Sequence variants of a minibinder against a DUF4430 domain protein

The starting design is a 91-residue minibinder that lays its second strand alongside a strand of its target, a DUF4430 domain-containing protein from Clostridia. All structures and binding outcomes here are computer predictions, not measurements.

Target sequence: MDRKKTLGFAALFIVAVIAADYLQNGREMSVYNSRSLTAGAIKQEHLIVVVNRLYIPDKMDCAREIVRKCRENDFSNIRFSYDYGIPNELHAAIYLSEHDVKRGKPVFTLSYTVKGGTLTDYNIVDNPQEFELVIE

Starting binder sequence: DQKVHLKLGQEVRQMFSNKDGNSGVIFLERKDDDPPVVEAFARVGDEELYFVVDIPDPPGQPIVTLTLSEILDSVAKEDPKLAQKFRDIQN

Here is the predicted structure of the unmutated complex.
């Protein structure tokens, strides 16, 4: 095999590996849209989250990270205004990319709600021990 | 399609935002069942609408359930441009 062709294939392979690593690990997850609903004691936050990855290796770890970002207000592209009330229900649909949002194909959904499902004075920031995380 | 549940006398506030910085609000109120409607207000930017959503159920229901699609269909009957703005926020 010609040395120039071998070096060309090696260079192309290295570029492909770098590109794949960037696509999988180099982009932050973002909130595509959000909807808050307030009805008496019920304060829900509904999110569409785009992880910007080729695949999600562990859905529960991904869900825990999304809940952490909601609790800590740590999304880079959106800031929740908790001055008007901290949610006591969190629901999200998780997508790999913005393209998949438009196709309506979430990888999974999560809910982060008070154990037992009763209305309380608990919220996702102050009372995380009272909440359970469920993915589907 | 998200559901909104309203008890008699209940107010519900929905706020919407997206990655592009667009936002909107819908207020709903079930004051009574005479007539059996949900009174509503919707706004995106400077465009707003006060409207009603008819309750198809008989009077006296403890909980009335509306979907976001039903609410936006009611907006579209009176202000199709405003309804499209809400749909664009979610897309």
């Amino acid at each position: 095999m010609d040395r120039k062709k071998t070096l060309g294939f090696a260079a192309l392979f290295i570029v492909a590996v770098i590109a794949a690593d960037y696509l999988q690990n180099g982009r932050e997850m973002s909130v595509y849209n959000s909807r808050s609903l307030t009805a008496g004691a019920i304060k829900q936050e509904h999110l569409i989250v785009v992880v910007n990855r080729l695949y999600i290796p562990d859905k529960m770890d991904c869900a825990r990270e999304i809940v952490r970002k909601c609790r800590e207000n740590d999304f880079s592209n959106i800031r929740f205004s908790y001055d008007y009330g901290i949610p006591n229900e969190l629901h999200a649909a998780i997508y790999l990319s913005e393209h998949d949002v438009k196709r309506g194909k979430p990888v999974f959904t999560l809910s982060y709600t008070v154990k037992g499902g009763t209305l309380t004075d608990y919220n996702i920031v102050d009372n995380p021990q009272e909440f359970e995380l469920v993915i589907e | 399609d998200q559901k909104v549940h309203l008890k008699l006398g209940q107010e519900v506030r929905q706020m919407f935002s997206n990655k592009d910085g667009n936002s909107g609000v819908i207020f709903l109120e079930r004051k009574d069942d005479d007539p059996p409607v949900v009174e509503a207000f919707a706004r995106v930017g400077d465009e707003e609408l006060y409207f009603v959503v008819d309750i198809p159920d008989p009077p006296g229901q403890p909980i009335v359930t509306l979907t976001l699609s039903e609410i936006l269909d009611s907006v579209a009957k009176e202000d199709p441009k405003l309804a499209q703005k809400f749909r664009d926020i979610q897309n």

The two strands run antiparallel, with backbone hydrogen bonds joining binder Arg13, Met15, Ser17 and Lys19 to target Thr38, Ser36, Ser34 and Tyr32, respectively. Binder Val12 and Gln14 rest against target Leu37, binder Gln2 and Phe16 against target Arg35, and binder Asn18 against target Asn33. Every mutation is in the binder, and each variant is made from and compared with the best design so far.

What does p.Gln2Arg, in the loop at the N terminus, do to predicted affinity?

Prediction: It stays about the same, and the mutation is not kept. Like glutamine, arginine lies against target Arg35, and it adds packing and a hydrogen bond with target His46. Repulsion between the two arginines may cancel that gain.

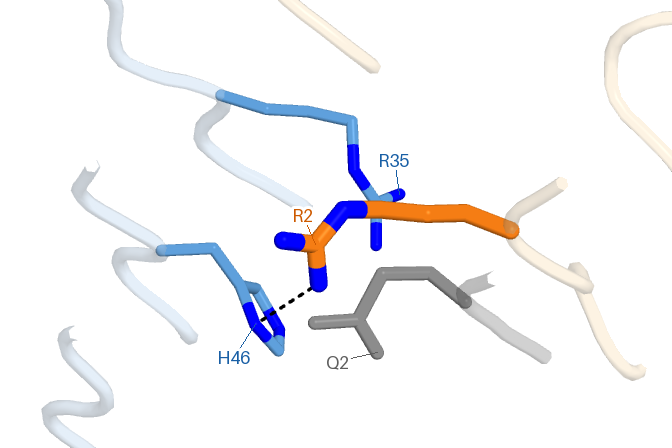
The p.Gln2Arg site, with the old side chain in gray, the new one in orange, and target Arg35 and His46 in blue. These views use one predicted model apiece and draw its polar contacts as dashes; a bond that most other predictions lack is treated as absent in the text.

How does p.Val4Lys, in the first strand, fare?

Prediction: Predicted affinity is lower, so valine stays. Valine only grazes target Leu37, while lysine makes no lasting target contact. A small nonpolar group probably suits the edge of this hydrophobic patch better than a long, charged one.

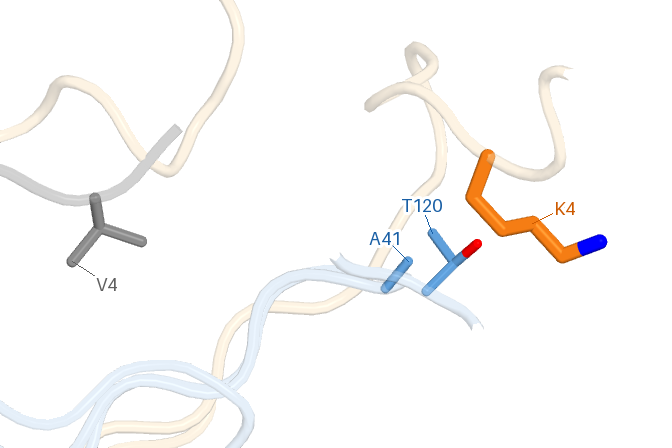
The p.Val4Lys site with target Ala41 and Thr120, the old binder overlaid on the new pose.

What happens when p.Gln14Val and p.Asn18Leu are combined in the second strand?

Prediction: The pair is strongly disfavored by the calculation and is dropped. The original side chains meet target Leu37 and Asn33, respectively, but the variant cannot be placed reliably on the target. Leucine may be a poor partner for polar Asn33, although the two mutations' effects cannot be separated.

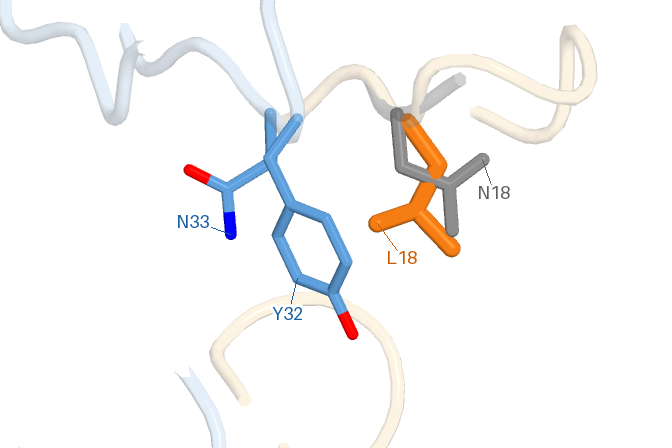
The p.Asn18Leu site with target Tyr32 and Asn33.

How does p.Glu11Arg with p.Ser17Ala, also in the second strand, compare?

Prediction: Predicted affinity is far lower, and neither mutation is kept. Binder Glu11 lightly brushes target Thr38, Ala39 and Gly40, while binder Ser17 has a side-chain hydrogen bond to target Ser34 that alanine cannot make. The variant has no dependable pose, and either mutation or both could be responsible.

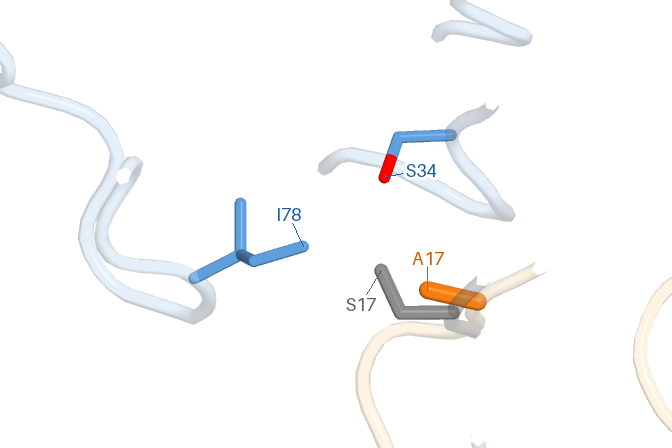
The p.Ser17Ala site with target Ser34, the variant overlaid on the earlier design's pose.

What is the effect of p.Gln10Gly, earlier in the same strand?

Prediction: The calculation strongly disfavors it, so glutamine remains. Binder Gln10 has only marginal contact with target Ala39, yet with glycine the binder's placement becomes uncertain. That small contact hardly explains the loss, and glycine's flexibility may instead loosen the pairing strand.

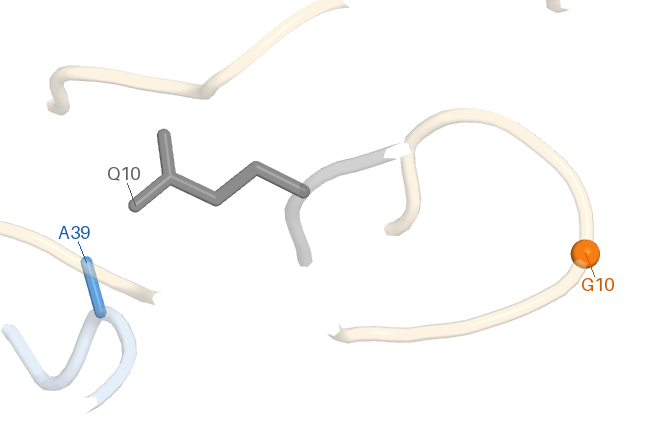
The p.Gln10Gly site with target Ala39, the variant overlaid on the earlier design's pose.

What follows from pairing p.Glu11Ile in the second strand with p.Lys19Val in the loop after it?

Prediction: This variant has lower predicted affinity and is set aside. Besides its backbone bond, binder Lys19 lies against target Tyr32 and Glu98, whereas binder Glu11 is peripheral. Losing a long, positive side chain beside an aromatic ring and an acid is a plausible cost, but the new pose is unreliable and neither mutation is tested alone.

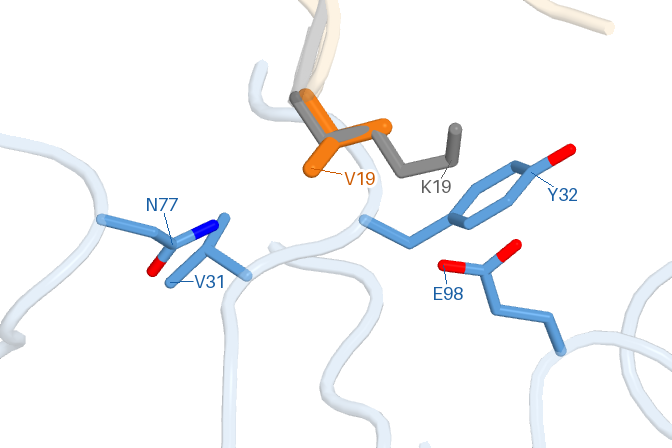
The p.Lys19Val site with target Val31, Tyr32, Asn77 and Glu98.

How does p.Met15Glu, midway along the pairing strand, fare?

Prediction: Predicted affinity is higher, and this becomes the best design so far. The backbone bond to target Ser36 is unchanged, and the new contacts appear elsewhere: binder Arg13 settles against target Tyr84, and binder Gln90 hydrogen-bonds to target Arg35. Glutamate may suit the polar surroundings and subtly shift how the binder sits.

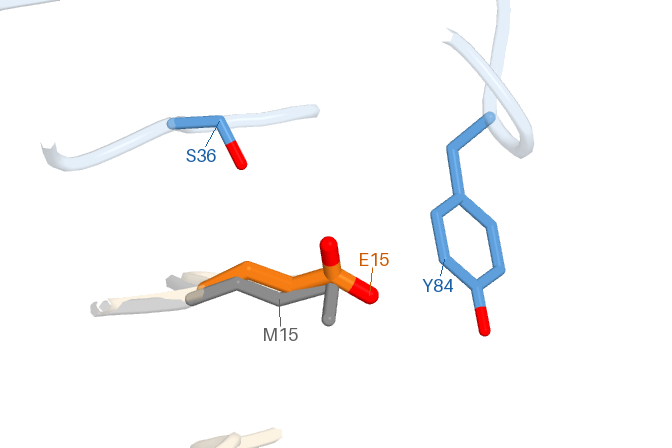
The p.Met15Glu site with target Ser36 and Tyr84.

What do p.Arg13Met and p.Asn18Ser do together on that strand?

Prediction: They are disfavored by the calculation and left out. Methionine keeps the backbone bond to target Thr38 and the packing with target Tyr84, but loses arginine's hydrogen bond to that tyrosine. The shorter serine only skims target Tyr32, Asn33 and Ile78, where asparagine rests against Asn33. Binder Glu15 gains a hydrogen bond to target Ser36, while binder Ser17 and Gln90 lose their side-chain bonds to target Ser34 and Arg35. The cost seems to come from a disturbed polar network, with neither mutation singled out.

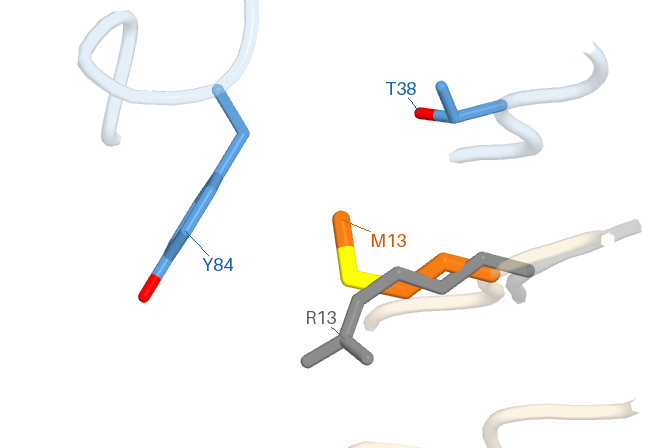
The p.Arg13Met site with target Thr38 and Tyr84.

How does the design respond to p.His5Pro in the first strand plus p.Ser17Asn in the second?

Prediction: The calculation favors this variant, and both mutations are carried forward. Neither histidine nor proline holds a target contact at position 5. Asparagine preserves the backbone bond to target Ser34 but gives up serine's side-chain bond, which therefore appears dispensable here. The contacts do not explain the gain or show which mutation supplies it.

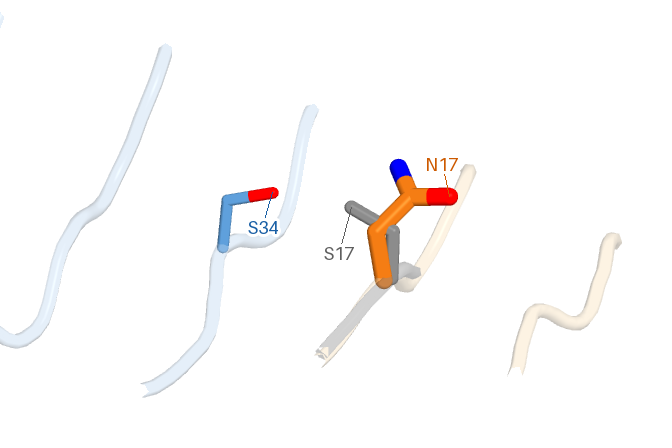
The p.Ser17Asn site with target Ser34.

What does p.Ile89Gln do in the second helix?

Prediction: Predicted affinity is lower, and isoleucine is retained. Both residues make only glancing contact with target Asn33, so the interface offers no clear reason. A nonpolar side chain here may help seat the helix against the rest of the binder.

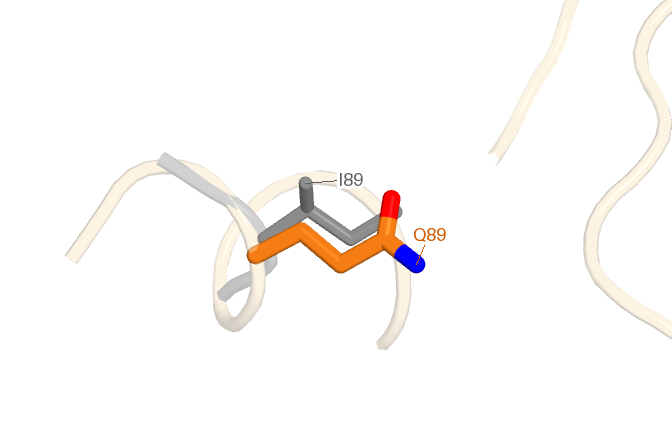
The p.Ile89Gln site, with no target residue close enough to be drawn.

How does p.Gln14Ile, in the pairing strand, compare?

Prediction: It is favored by the calculation and joins the best design so far. Glutamine meets target Leu37, whereas isoleucine lies against both Leu37 and target Arg35. A branched hydrocarbon suits a strand and probably fits well against the leucine and the arginine's aliphatic stem. The earlier valine at this position is shorter and comes with a second mutation, so that result does not rule out this reading.

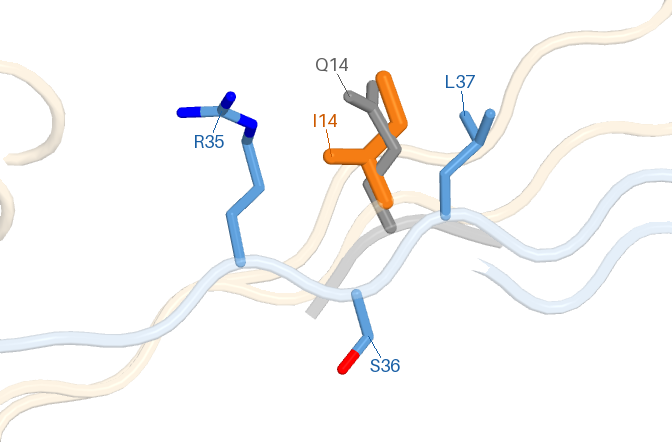
The p.Gln14Ile site with target Arg35, Ser36 and Leu37.

What is the effect of p.Glu11Leu, in the same strand?

Prediction: Predicted affinity is essentially unchanged, so glutamate stays. Leucine still brushes target Thr38 and Ala39, though no longer Gly40. Binder Leu68 gains contact with target Arg35, while binder Gln2 and Val12 lose their packing with target Arg35 and Leu37, respectively. These shifts may roughly balance.

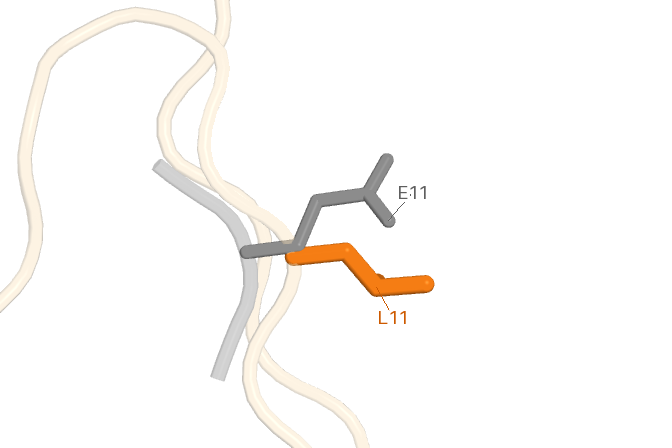
The p.Glu11Leu site, with no target residue near enough to show.

What about an aromatic ring at that position, p.Glu11Tyr?

Prediction: The calculation has no clear preference, and the design stays as it is. Tyrosine makes the same faint contacts as glutamate with target Thr38, Ala39 and Gly40, apparently finding no surface to bury its ring against.

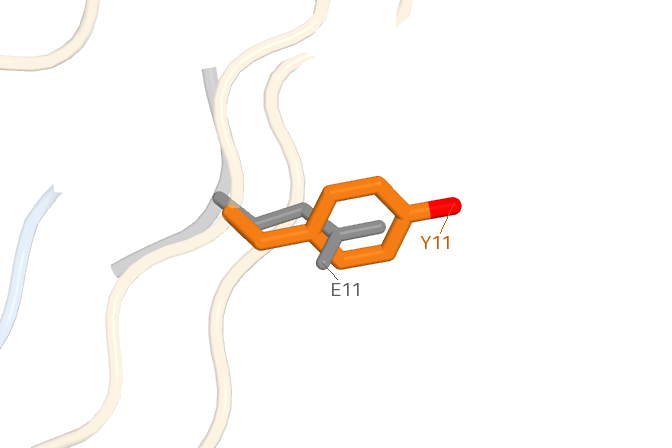
The p.Glu11Tyr site, with no target residue close enough to be drawn.

How does p.Gln90Arg, in the second helix, fare?

Prediction: With arginine, predicted affinity is lower, so glutamine is kept. The backbone hydrogen bond to target Asn33 survives, but the bond to target Arg35 gives way to two positive charges close together. Trading a hydrogen-bond acceptor for a repelling group is the likely cost.

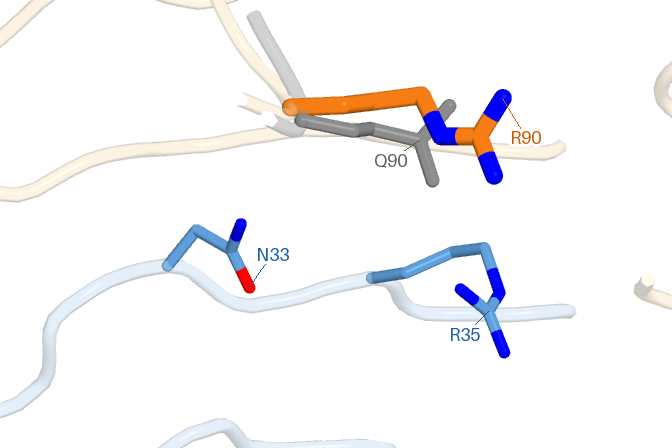
The p.Gln90Arg site with target Asn33 and Arg35.

What does p.Ser74Ala do in the first helix?

Prediction: Predicted affinity holds about level, and the mutation is not adopted. Neither residue has a persistent target contact, which fits the neutral result.

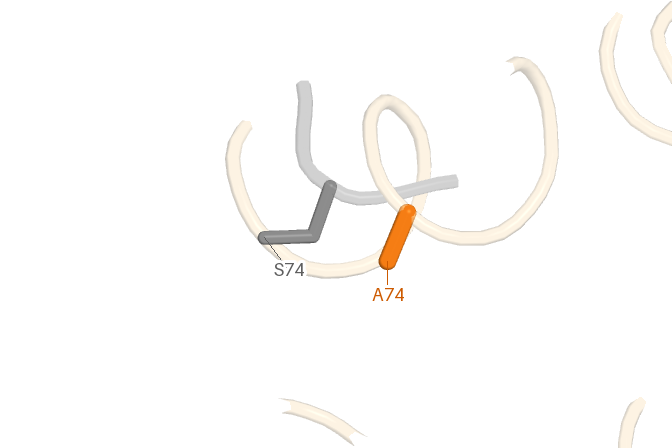
The p.Ser74Ala site, with no target residue near enough to show.

What happens with p.Asn17Gly in the pairing strand and p.Ile89Arg in the second helix?

Prediction: Predicted affinity is much lower, and both are discarded. Glycine retains the backbone bond to target Ser34, and arginine, like isoleucine, only grazes target Asn33, but binder Val12 loses its packing with target Leu37. A more flexible strand and a less well seated helix could both contribute, though their shares are unknown.

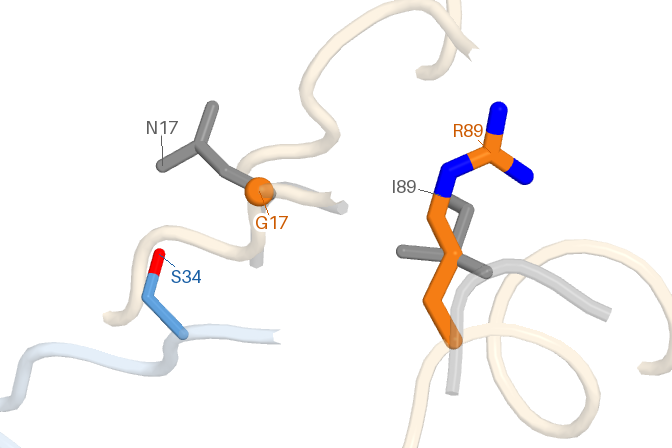
The p.Asn17Gly and p.Ile89Arg mutations with target Ser34.

The best design overall carries p.His5Pro, p.Gln14Ile, p.Met15Glu and p.Ser17Asn. Its predicted affinity is far higher than the starting design's, and its interface is modelled with confidence.

Final binder sequence: DQKVPLKLGQEVRIEFNNKDGNSGVIFLERKDDDPPVVEAFARVGDEELYFVVDIPDPPGQPIVTLTLSEILDSVAKEDPKLAQKFRDIQN

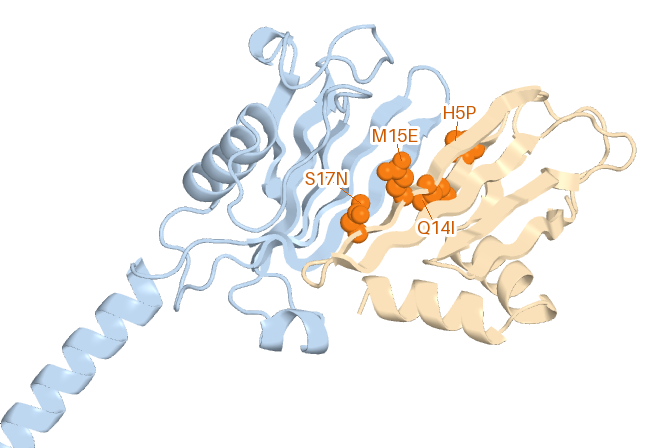
The whole final complex, with the target in pale blue, the binder in pale orange, and side chains that differ from the start as orange spheres.

Against this target, the predictions favor a binder strand whose backbone at positions 13, 15, 17 and 19 pairs with target Thr38, Ser36, Ser34 and Tyr32. The preferred design has polar or charged side chains at all four: Arg13, Glu15, Asn17 and Lys19, the last forming a salt bridge with target Glu98. Of these, only Glu15 is supported by a single-mutation comparison.

Around target Leu37, the predictions favor nonpolar side chains, supplied by binder Val4, Val12 and Ile14. Target Arg35 is met by packing from binder Ile14 and Phe16 and by hydrogen bonds from the neutral binder amides Gln2 and Gln90, while binder Asn18 rests against target Asn33. Binder positions 11 and 74 tolerate the single mutations tried, without gain. The calculations argue against glycine in the pairing strand, lysine at binder position 4, a polar replacement for binder Ile89, and a positive charge at binder position 90 beside target Arg35.